Designing a minibinder for 14 kDa phosphohistidine phosphatase

The binder covers a helical stretch of 14 kDa phosphohistidine phosphatase and the loops beside it, a surface that mixes acidic, polar and aromatic side chains. Its own third and fourth helices face this site.

Target sequence: MLSVVGRPLNSLRVSGALTKATVAMADALAKIPDVEIDPEGTFKYILVRVKVKDGDVHKDIVRGTKSAEYHNHIFEKVNPAMEALGMECKCLGGGKIEHNSQEKKLRVFGESTAFGKADHSVSVEKLKTAFSNYEITWSDDKK

Starting binder, 80 residues: MEDYKGLSPEEQLVLFLKMTDELEAELKAAFANRPDARRIFKLIDVYADAMRRAARAGDAERFMAVYEEALHYFGEKLAQ

The two are predicted to dock like this:
């Protein structure tokens, strides 16, 4: 029953990632939508890293809504929902999204006062998977 | 308030770090017995870190924007 637990061996990390419990949690993570944003308008968004609790598997998700007065309001809805699924969350920053559904355009820009600026290029790659026929752009500008 | 505008950069930094420490302590005390205290404390840390970064950068306008947002958000949270 003695093991070399805690040694950073490549074979141990690969083996741990393929355990039955790890695969089940990776499947649960994959079922979390990558993108949930309002269907129209200009609104706040955050980029959130969601990680399996006590694990290495993670992904980044985009969440945005015009109902949020502050970016923190978005995180306060996301965080408890993810914890209920056995996940941990970290906000990687925020900004704004301008969603024009008639022209099929998304513009990602700005920053969060509290969380700082998200890496909008990461957010755009996520948006492209959900909005495949859209023109999607980003800028480091505040507007 | 705008009391900081007559201070040197060094005096502003001291004031802003003191304001941050006091707000962080007051908020953590106010939320200590809430069932969601752990999550709230992490958010307080986010705001405190943002305030300290703005203070150390000499960005008084950003410092005040973060500080006022913290007062508004956590004030509403306390009322819930």
């Amino acid at each position: 029953m003695l093991s070399v637990v805690g040694r950073p061996l490549n074979s141990l990390r690969v083996s741990g990632a393929l355990t039955k419990a790890t695969v089940a949690m990776a499947d649960a993570l994959a079922k979390i939508p990558d993108v949930e944003i309002d269907p129209e308008g200009t609104f706040k968004y955050i980029l959130v890293r969601v990680k399996v609790k006590d694990g290495d598997v993670h992904k980044d998700i985009v969440r945005g809504t015009k109902s949020a007065e502050y970016h923190n309001h978005i995180f306060e809805k996301v965080n408890p929902a993810m914890e209920a699924l056995g996940m941990e969350c970290k906000c990687l920053g925020g900004g704004k999204i301008e969603h024009n559904s008639q022209e099929k355009k998304l513009r990602v820009f700005g920053e969060s006062t509290a969380f700082g600026k998200a890496d909008h290029s990461v957010s755009v790659e996520k948006l492209k998977t959900a909005f495949s026929n859209y023109e999607i752009t980003w800028s480091d500008d505040k507007k | 308030m705008e009391d900081y505008k007559g201070l040197s950069p060094e005096e502003q930094l001291v004031l802003f770090l003191k304001m941050t420490d006091e707000l962080e302590a007051e908020l953590k005390a106010a939320f200590a017995n809430r069932p969601d205290a752990r999550r709230i404390f992490k958010l307080i840390d986010v705001y405190a870190d943002a305030m300290r970064r703005a203070a150390r950068a000499g960005d008084a306008e950003r410092f005040m924007a973060v500080y006022e947002e913290a007062l508004h958000y956590f004030g509403e949270k306390l009322a819930q």

All structures and outcomes here are computed, with a modelled interface score, not an experiment, deciding each verdict. Each candidate adds mutations to the parent, the best binder so far, and replaces it only by outscoring it. Mutations come in pairs, so neither can be judged alone. Both chains have a Glu69 and a Glu76, so watch which chain is meant.

1. How does Val46Glu+Glu69Val, spanning helices 3 and 4, compare with the starting binder? Prediction: it is far inferior by the score. In the parent, Val46 rests against target Ala114 and Phe115, and binder Glu69 against target Tyr70 and Thr113. The candidate cannot be placed reliably, though a charge facing that nonpolar patch is a plausible liability.

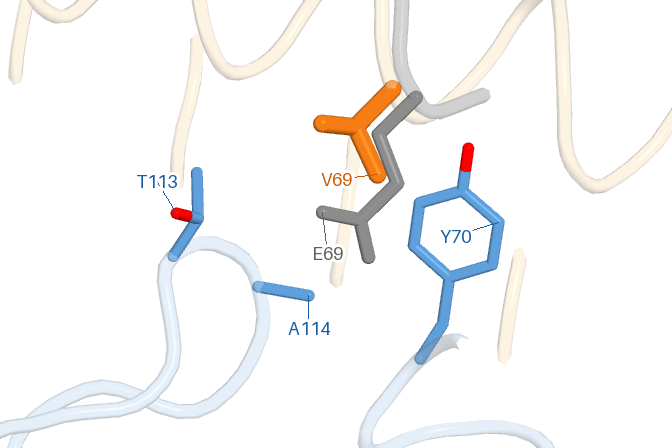
Glu69Val near target Tyr70, Thr113 and Ala114, with the old side chain gray, the new one orange and target residues blue. Throughout, dashed lines are the polar contacts of just the one model drawn; the description keeps to bonds found in a majority of the models.

2. What follows from Leu43Thr+Tyr73Trp, one mutation in each helix? Prediction: the pair is tolerated, scoring about the same, and the parent stays. Leu43 meets target Asn72, Phe75 and Glu76, whereas the smaller threonine only grazes Asn72. Trp73 keeps the tyrosine's contacts with target Asn72, His73 and Glu76 but loses Tyr70. The contacts do not explain why these losses cost so little.

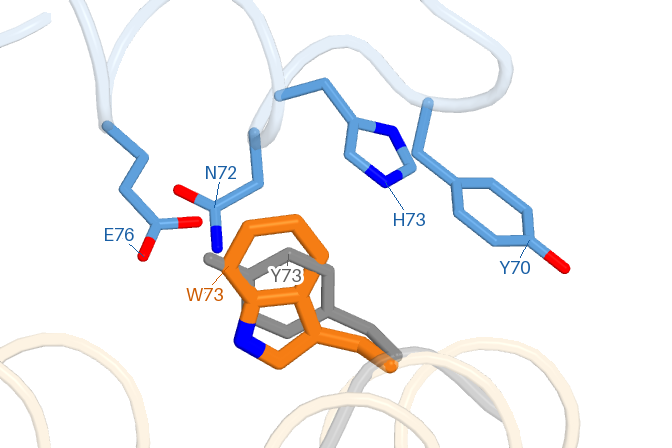
Tyr73Trp beside target Tyr70, Asn72, His73 and Glu76.

3. How does Leu43Ile+His72Asn, again spanning both helices, fare? Prediction: predicted affinity increases greatly, and this candidate becomes the parent. Of the leucine's three partners, Ile43 keeps only target Phe75. Binder Asn72 still touches and hydrogen-bonds to target Tyr70 but drops the histidine's bond to target Glu69. The shapes may fit better, but the contacts alone do not account for the gain.

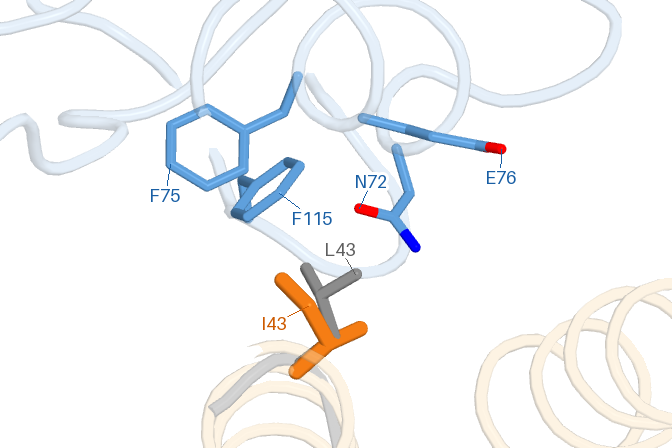
Leu43Ile among target Asn72, Phe75, Glu76 and Phe115.

4. What does Tyr73Phe+Lys77Val do in helix 4? Prediction: predicted affinity is much lower. Phe73 keeps the ring contacts but, lacking a hydroxyl, loses hydrogen bonds to target Asn72 and Glu76. Val77 gives up the lysine's salt bridge to target Glu76, and binder Arg39 switches to that residue from target Glu83. This polar patch seems to need polar partners.

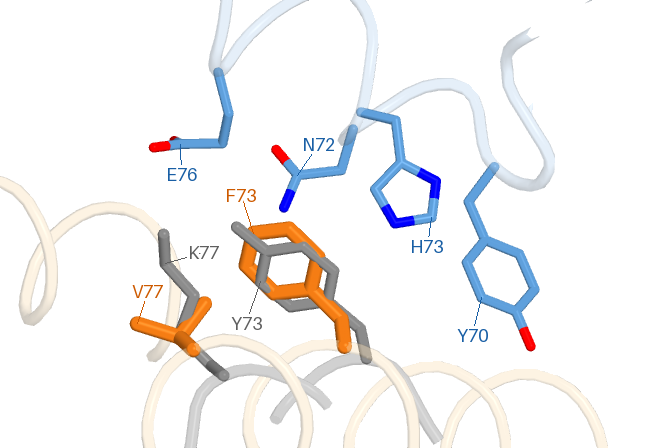
Tyr73Phe+Lys77Val with target Tyr70, Asn72, His73 and Glu76.

5. What happens with Arg39Val+Tyr73Thr, in helices 3 and 4? Prediction: the candidate is far superior by the score and becomes the parent. Arg39 touches target Pro80 and pairs with Glu83; Val39 forgoes that salt bridge but nestles against target Phe75, Glu76, Asn79 and Pro80. Thr73 gives up the tyrosine's contacts with target His73 and Glu76, keeps a hydrogen bond to target Asn72 and touches Tyr70. Binder Arg38 and Ile40 gain packing against target Glu83 and Glu76 respectively, although binder Asp36 now lies near the like-charged Glu76. Smaller side chains may let the helices settle closer.

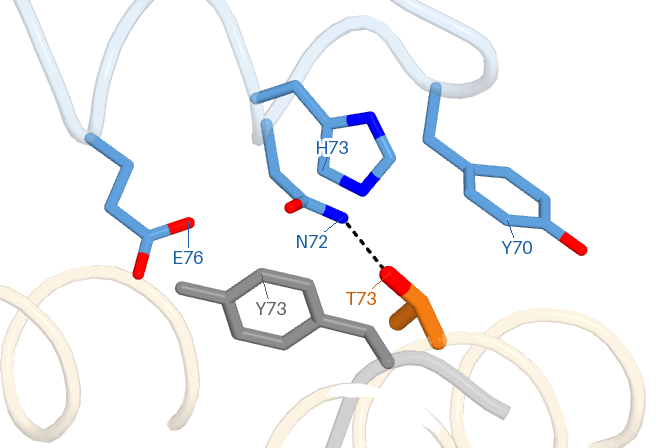
Tyr73Thr beside target Tyr70, Asn72, His73 and Glu76.

6. How does Arg53Ile+Glu69Phe, in helices 3 and 4, score? Prediction: it is far inferior. In the parent, Arg53 only brushes target Ala114, while binder Glu69 lies against target Tyr70 and hydrogen-bonds to Thr113. Phenylalanine cannot make that bond, but with no dependable model of the complex the cause is uncertain.

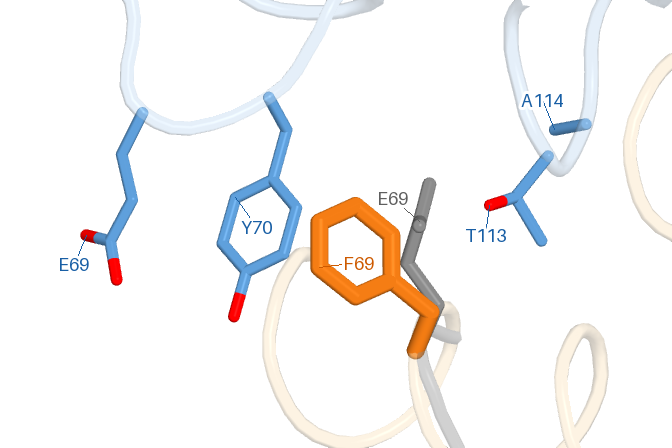
Glu69Phe laid onto the parent's pose, near target Glu69, Tyr70, Thr113 and Ala114.

7. What is the effect of Arg38Tyr+Arg62Tyr, one in each helix? Prediction: predicted affinity decreases sharply. Tyr38 still touches target Glu83, and Tyr62 keeps the hydrogen bond to the target's Thr113 backbone. However, the arginines' salt bridges to target Glu83 and Glu111 vanish, suggesting that charge matters at these sites. Binder Ile40 and Lys42 also lose some packing.

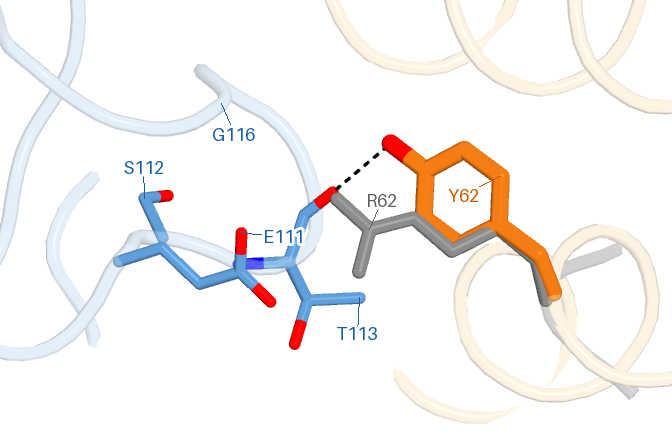
Arg62Tyr with target Glu111, Ser112, Thr113 and Gly116.

8. Where does Lys42Gln+Asn72Ser, spanning both helices, leave the design? Prediction: the pair is predicted to be very damaging. Lys42 lies along target Phe75, hydrogen-bonds to Asn79 and forms a salt bridge with Glu83; the shorter, neutral glutamine holds no lasting contact. Ser72 sits against target Tyr70 more firmly than the asparagine does, so the lysine's loss is the likelier cause.

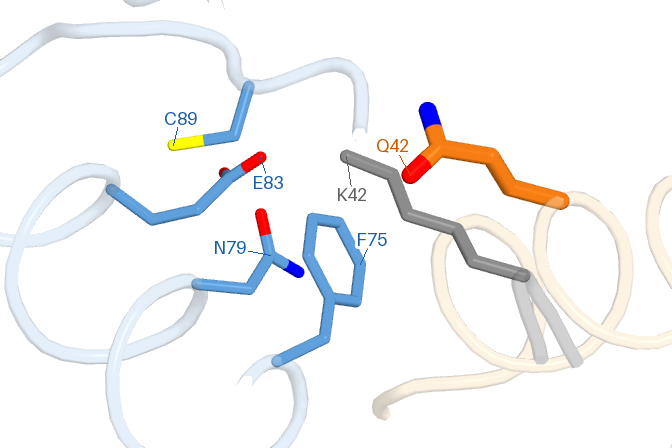
Lys42Gln near target Phe75, Asn79, Glu83 and Cys89.

9. What does Ile40Tyr+Lys42Pro do in helix 3? Prediction: predicted affinity is far lower. Tyr40 adds a hydrogen bond to target Glu76, which the isoleucine merely touches. Pro42 loses all the lysine's contacts and may distort the helix, and binder Val39 parts from target Phe75.

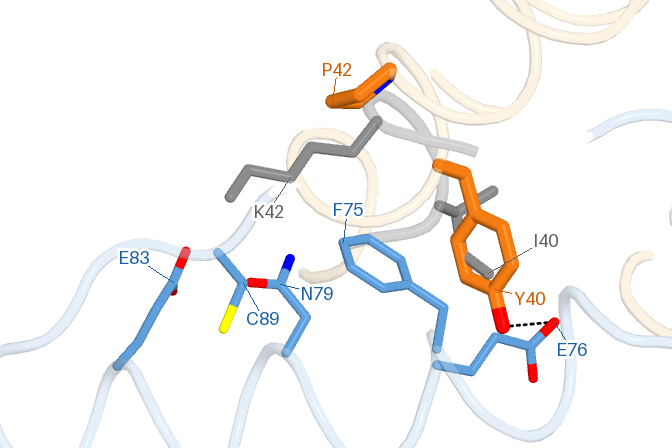
Ile40Tyr+Lys42Pro with target Phe75, Glu76, Asn79, Glu83 and Cys89.

10. How does Glu76Val+Lys77Thr, in helix 4, compare? Prediction: it is far inferior by the score. Binder Glu76 sits near the like-charged target Glu69, so removing it could relieve repulsion. Yet Lys77 bonds to target Asn72 and Glu76, a reach and charge that threonine lacks. The candidate's placement is too uncertain to show new contacts.

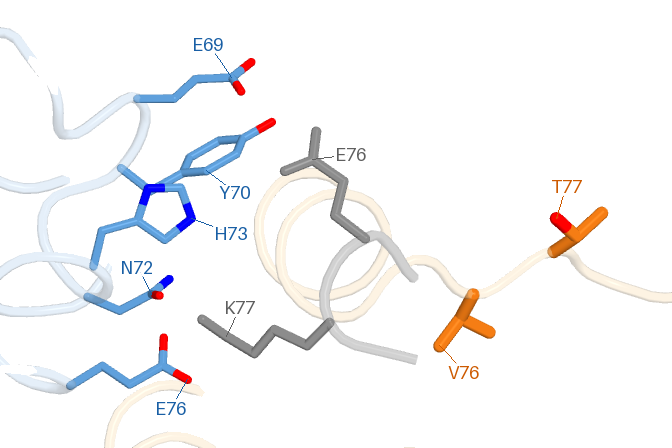
Glu76Val+Lys77Thr laid onto the parent's pose, near target Glu69, Tyr70, Asn72, His73 and Glu76.

11. What comes of Lys42Ile+Val66Thr, in helices 3 and 4? Prediction: predicted affinity decreases greatly. Ile42 keeps the contact with target Phe75 but not the polar links to Asn79 and Glu83, so nonpolar contact alone seems insufficient. Thr66 touches target Thr113 as the valine does, while binder Arg62 loses its hold on that residue.

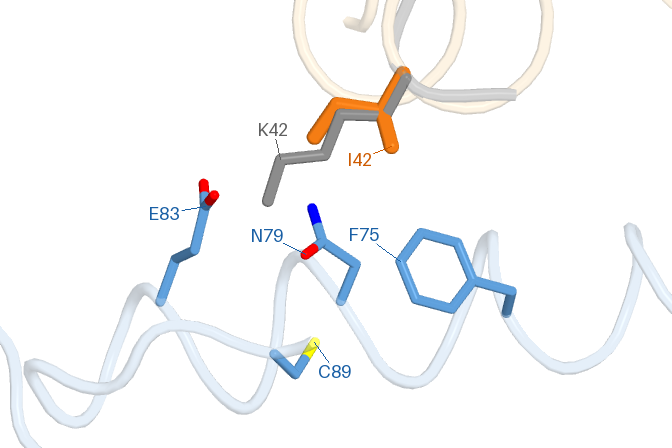
Lys42Ile near target Phe75, Asn79, Glu83 and Cys89.

12. How does Arg38Asn+Tyr47Gln fare in helix 3? Prediction: the pair is predicted to be highly damaging. In the parent, Arg38 pairs with target Glu83, and Tyr47 spans target Asn72 and Ala114, hydrogen-bonding to the former. The shorter amides may fall short of these partners, but no trustworthy pose emerges to check.

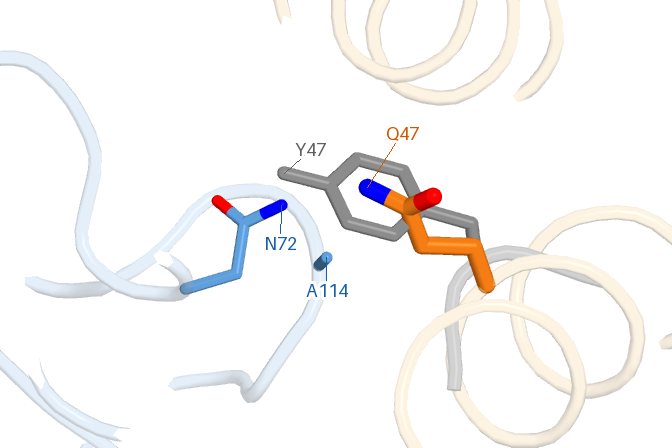
Tyr47Gln with target Asn72 and Ala114.

13. What follows from Asn72Glu+Thr73Gln, neighbors in helix 4? Prediction: predicted affinity is much lower. Gln73 reproduces the threonine's contacts. Glu72 gains a hydrogen bond to target Tyr70 but brings negative charge near target Glu69, and binder Val39 and Ile40 both leave target Glu76. Repulsion or extra length may unsettle the fit.

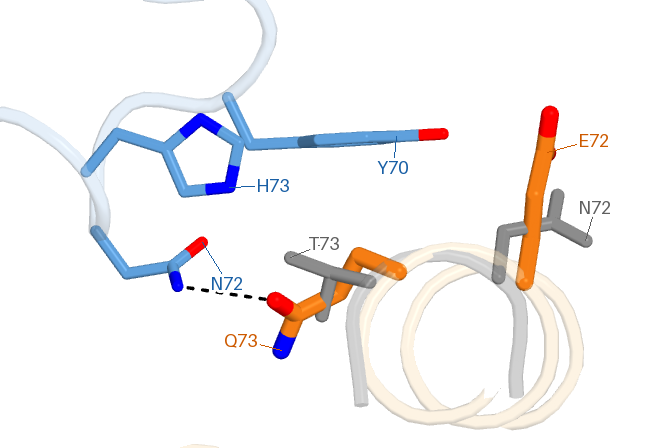
Asn72Glu+Thr73Gln beside target Tyr70, Asn72 and His73.

14. How does Ala65His+Glu69Tyr, a turn apart in helix 4, score? Prediction: it is far inferior. The parent's Ala65 just grazes target Thr113, to which binder Glu69 hydrogen-bonds. Two rings could crowd that loop, although even the small valine at binder position 69 accompanies a large drop. The modelled complex is too uncertain to tell.

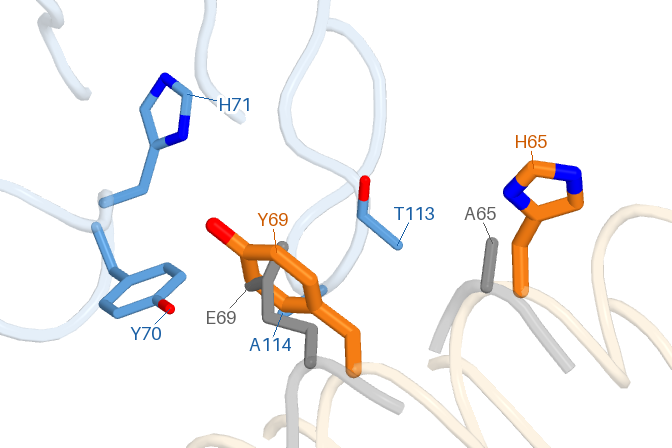
Ala65His+Glu69Tyr near target Tyr70, His71, Thr113 and Ala114.

15. What does Glu69Met+Lys77Met do in helix 4? Prediction: predicted affinity decreases steeply. The binder adopts a different pose, with Met69 against target Ile32, Ala81, Met82 and Leu85, and Met77 against target Lys31. The original charged pair's bonds to target Thr113, Asn72 and Glu76 may help hold helix 4 in position.

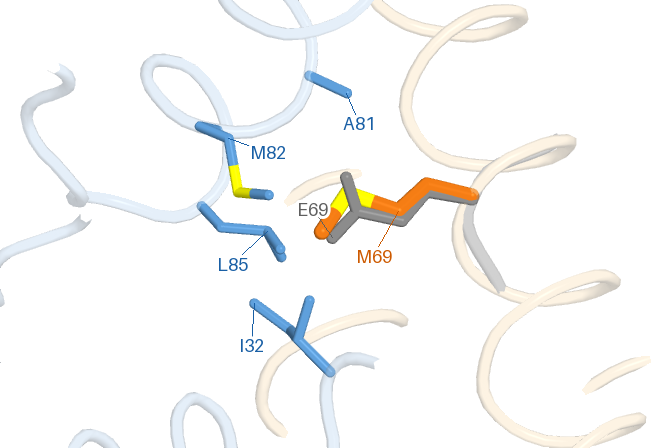
Glu69Met with the old binder laid onto the new pose, near target Ile32, Ala81, Met82 and Leu85.

16. What is the effect of Lys42Glu+Lys77Met, one in each helix? Prediction: it is predicted to be severely damaging. The parent's salt bridges from these lysines to target Glu83 and Glu76 become impossible, and Glu42 would presumably repel Glu83. No reliable placement is found.

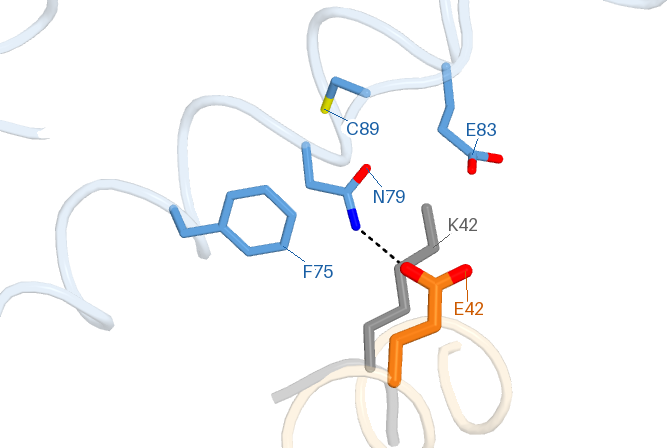
Lys42Glu near target Phe75, Asn79, Glu83 and Cys89.

17. How does Val39Ile+Arg62Leu, spanning both helices, compare? Prediction: predicted affinity is far lower. Ile39 only skims target Asn79 and Glu83, perhaps being too large for the valine's niche. Leu62 loses the salt bridge to target Glu111 and the backbone bond to Thr113. New hydrogen bonds from binder Lys42 to the target's Cys89 backbone, and from binder Asn72 to target Tyr70, do not compensate.

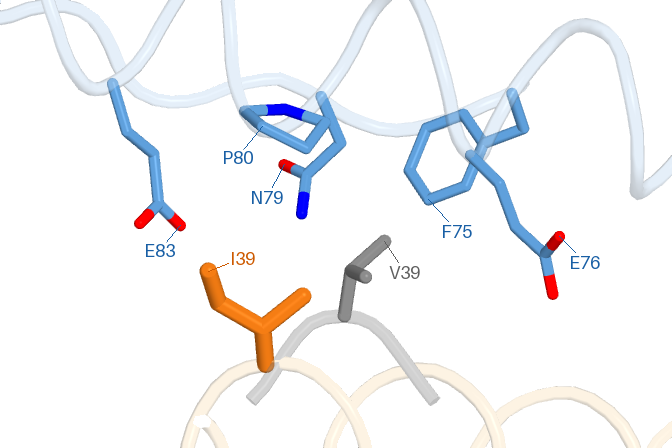
Val39Ile among target Phe75, Glu76, Asn79, Pro80 and Glu83.

18. What happens with Glu69Ala+Glu76Ile in helix 4? Prediction: the candidate is far inferior by the score and has no dependable pose. Ile76 removes a charge that lies near target Glu69, but Ala69 cannot hydrogen-bond to target Thr113. Small and large replacements at binder position 69 all accompany steep drops, which points to the glutamate's chemistry more than its size.

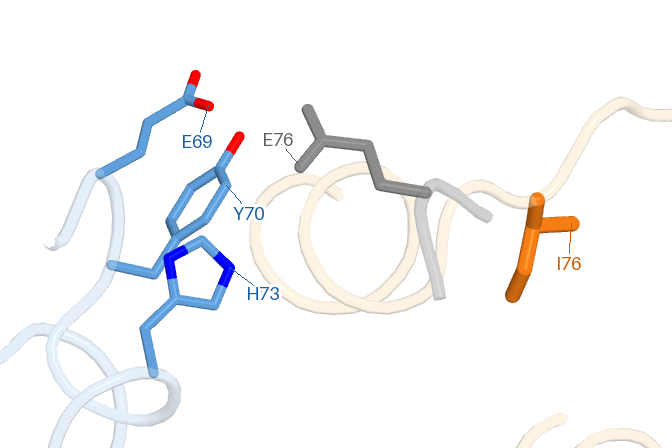
Glu76Ile laid onto the parent's pose, near target Glu69, Tyr70 and His73.

19. What comes of Tyr47Leu+Thr73Tyr, in helices 3 and 4? Prediction: predicted affinity decreases greatly. Leu47 keeps target Ala114 but loses target Asn72. The restored Tyr73 touches target Tyr70, Asn72 and His73, and moves its hydrogen bond from target Asn72 to Glu76. Binder Val46 and Ala50 pull away from target Ala114, suggesting that helix 3 sits less snugly.

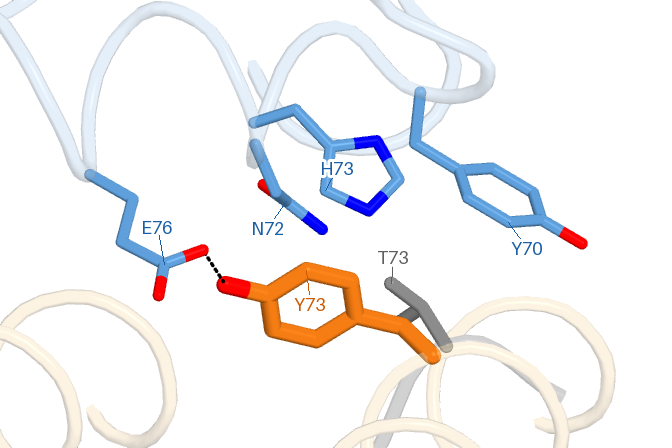
Thr73Tyr beside target Tyr70, Asn72, His73 and Glu76.

The best design overall is candidate 5, carrying Arg39Val+Leu43Ile+His72Asn+Tyr73Thr. It is far superior to the start by the score, and its interface is modelled with confidence.

Final binder: MEDYKGLSPEEQLVLFLKMTDELEAELKAAFANRPDARVIFKIIDVYADAMRRAARAGDAERFMAVYEEALNTFGEKLAQ

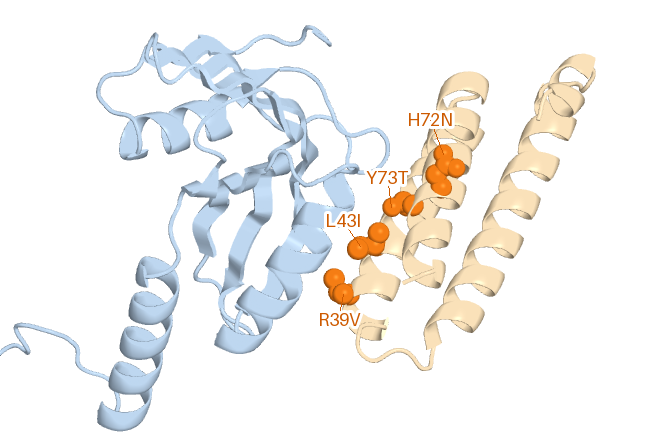
The whole final complex, with the target pale blue, the binder pale orange and side chains that differ from the start as orange spheres.

The predictions favor a compact nonpolar center in helix 3: binder Val39 and Ile43 against the target helix around Phe75, and Val46 and Ala50 against the Ala114 loop. Around it they favor positive side chains facing target acids, with binder Arg38 and Lys42 at Glu83, Arg62 at Glu111 and Lys77 at Glu76. They also favor hydrogen-bonding partners: binder Tyr47 and the small Thr73 for target Asn72, and binder Glu69 for target Thr113.

They disfavor removing those positive charges, replacing binder Glu69, enlarging Val39, or adding acids at binder positions 42, 46 and 72. Because every mutation has a partner, each preference is an inference from paired changes.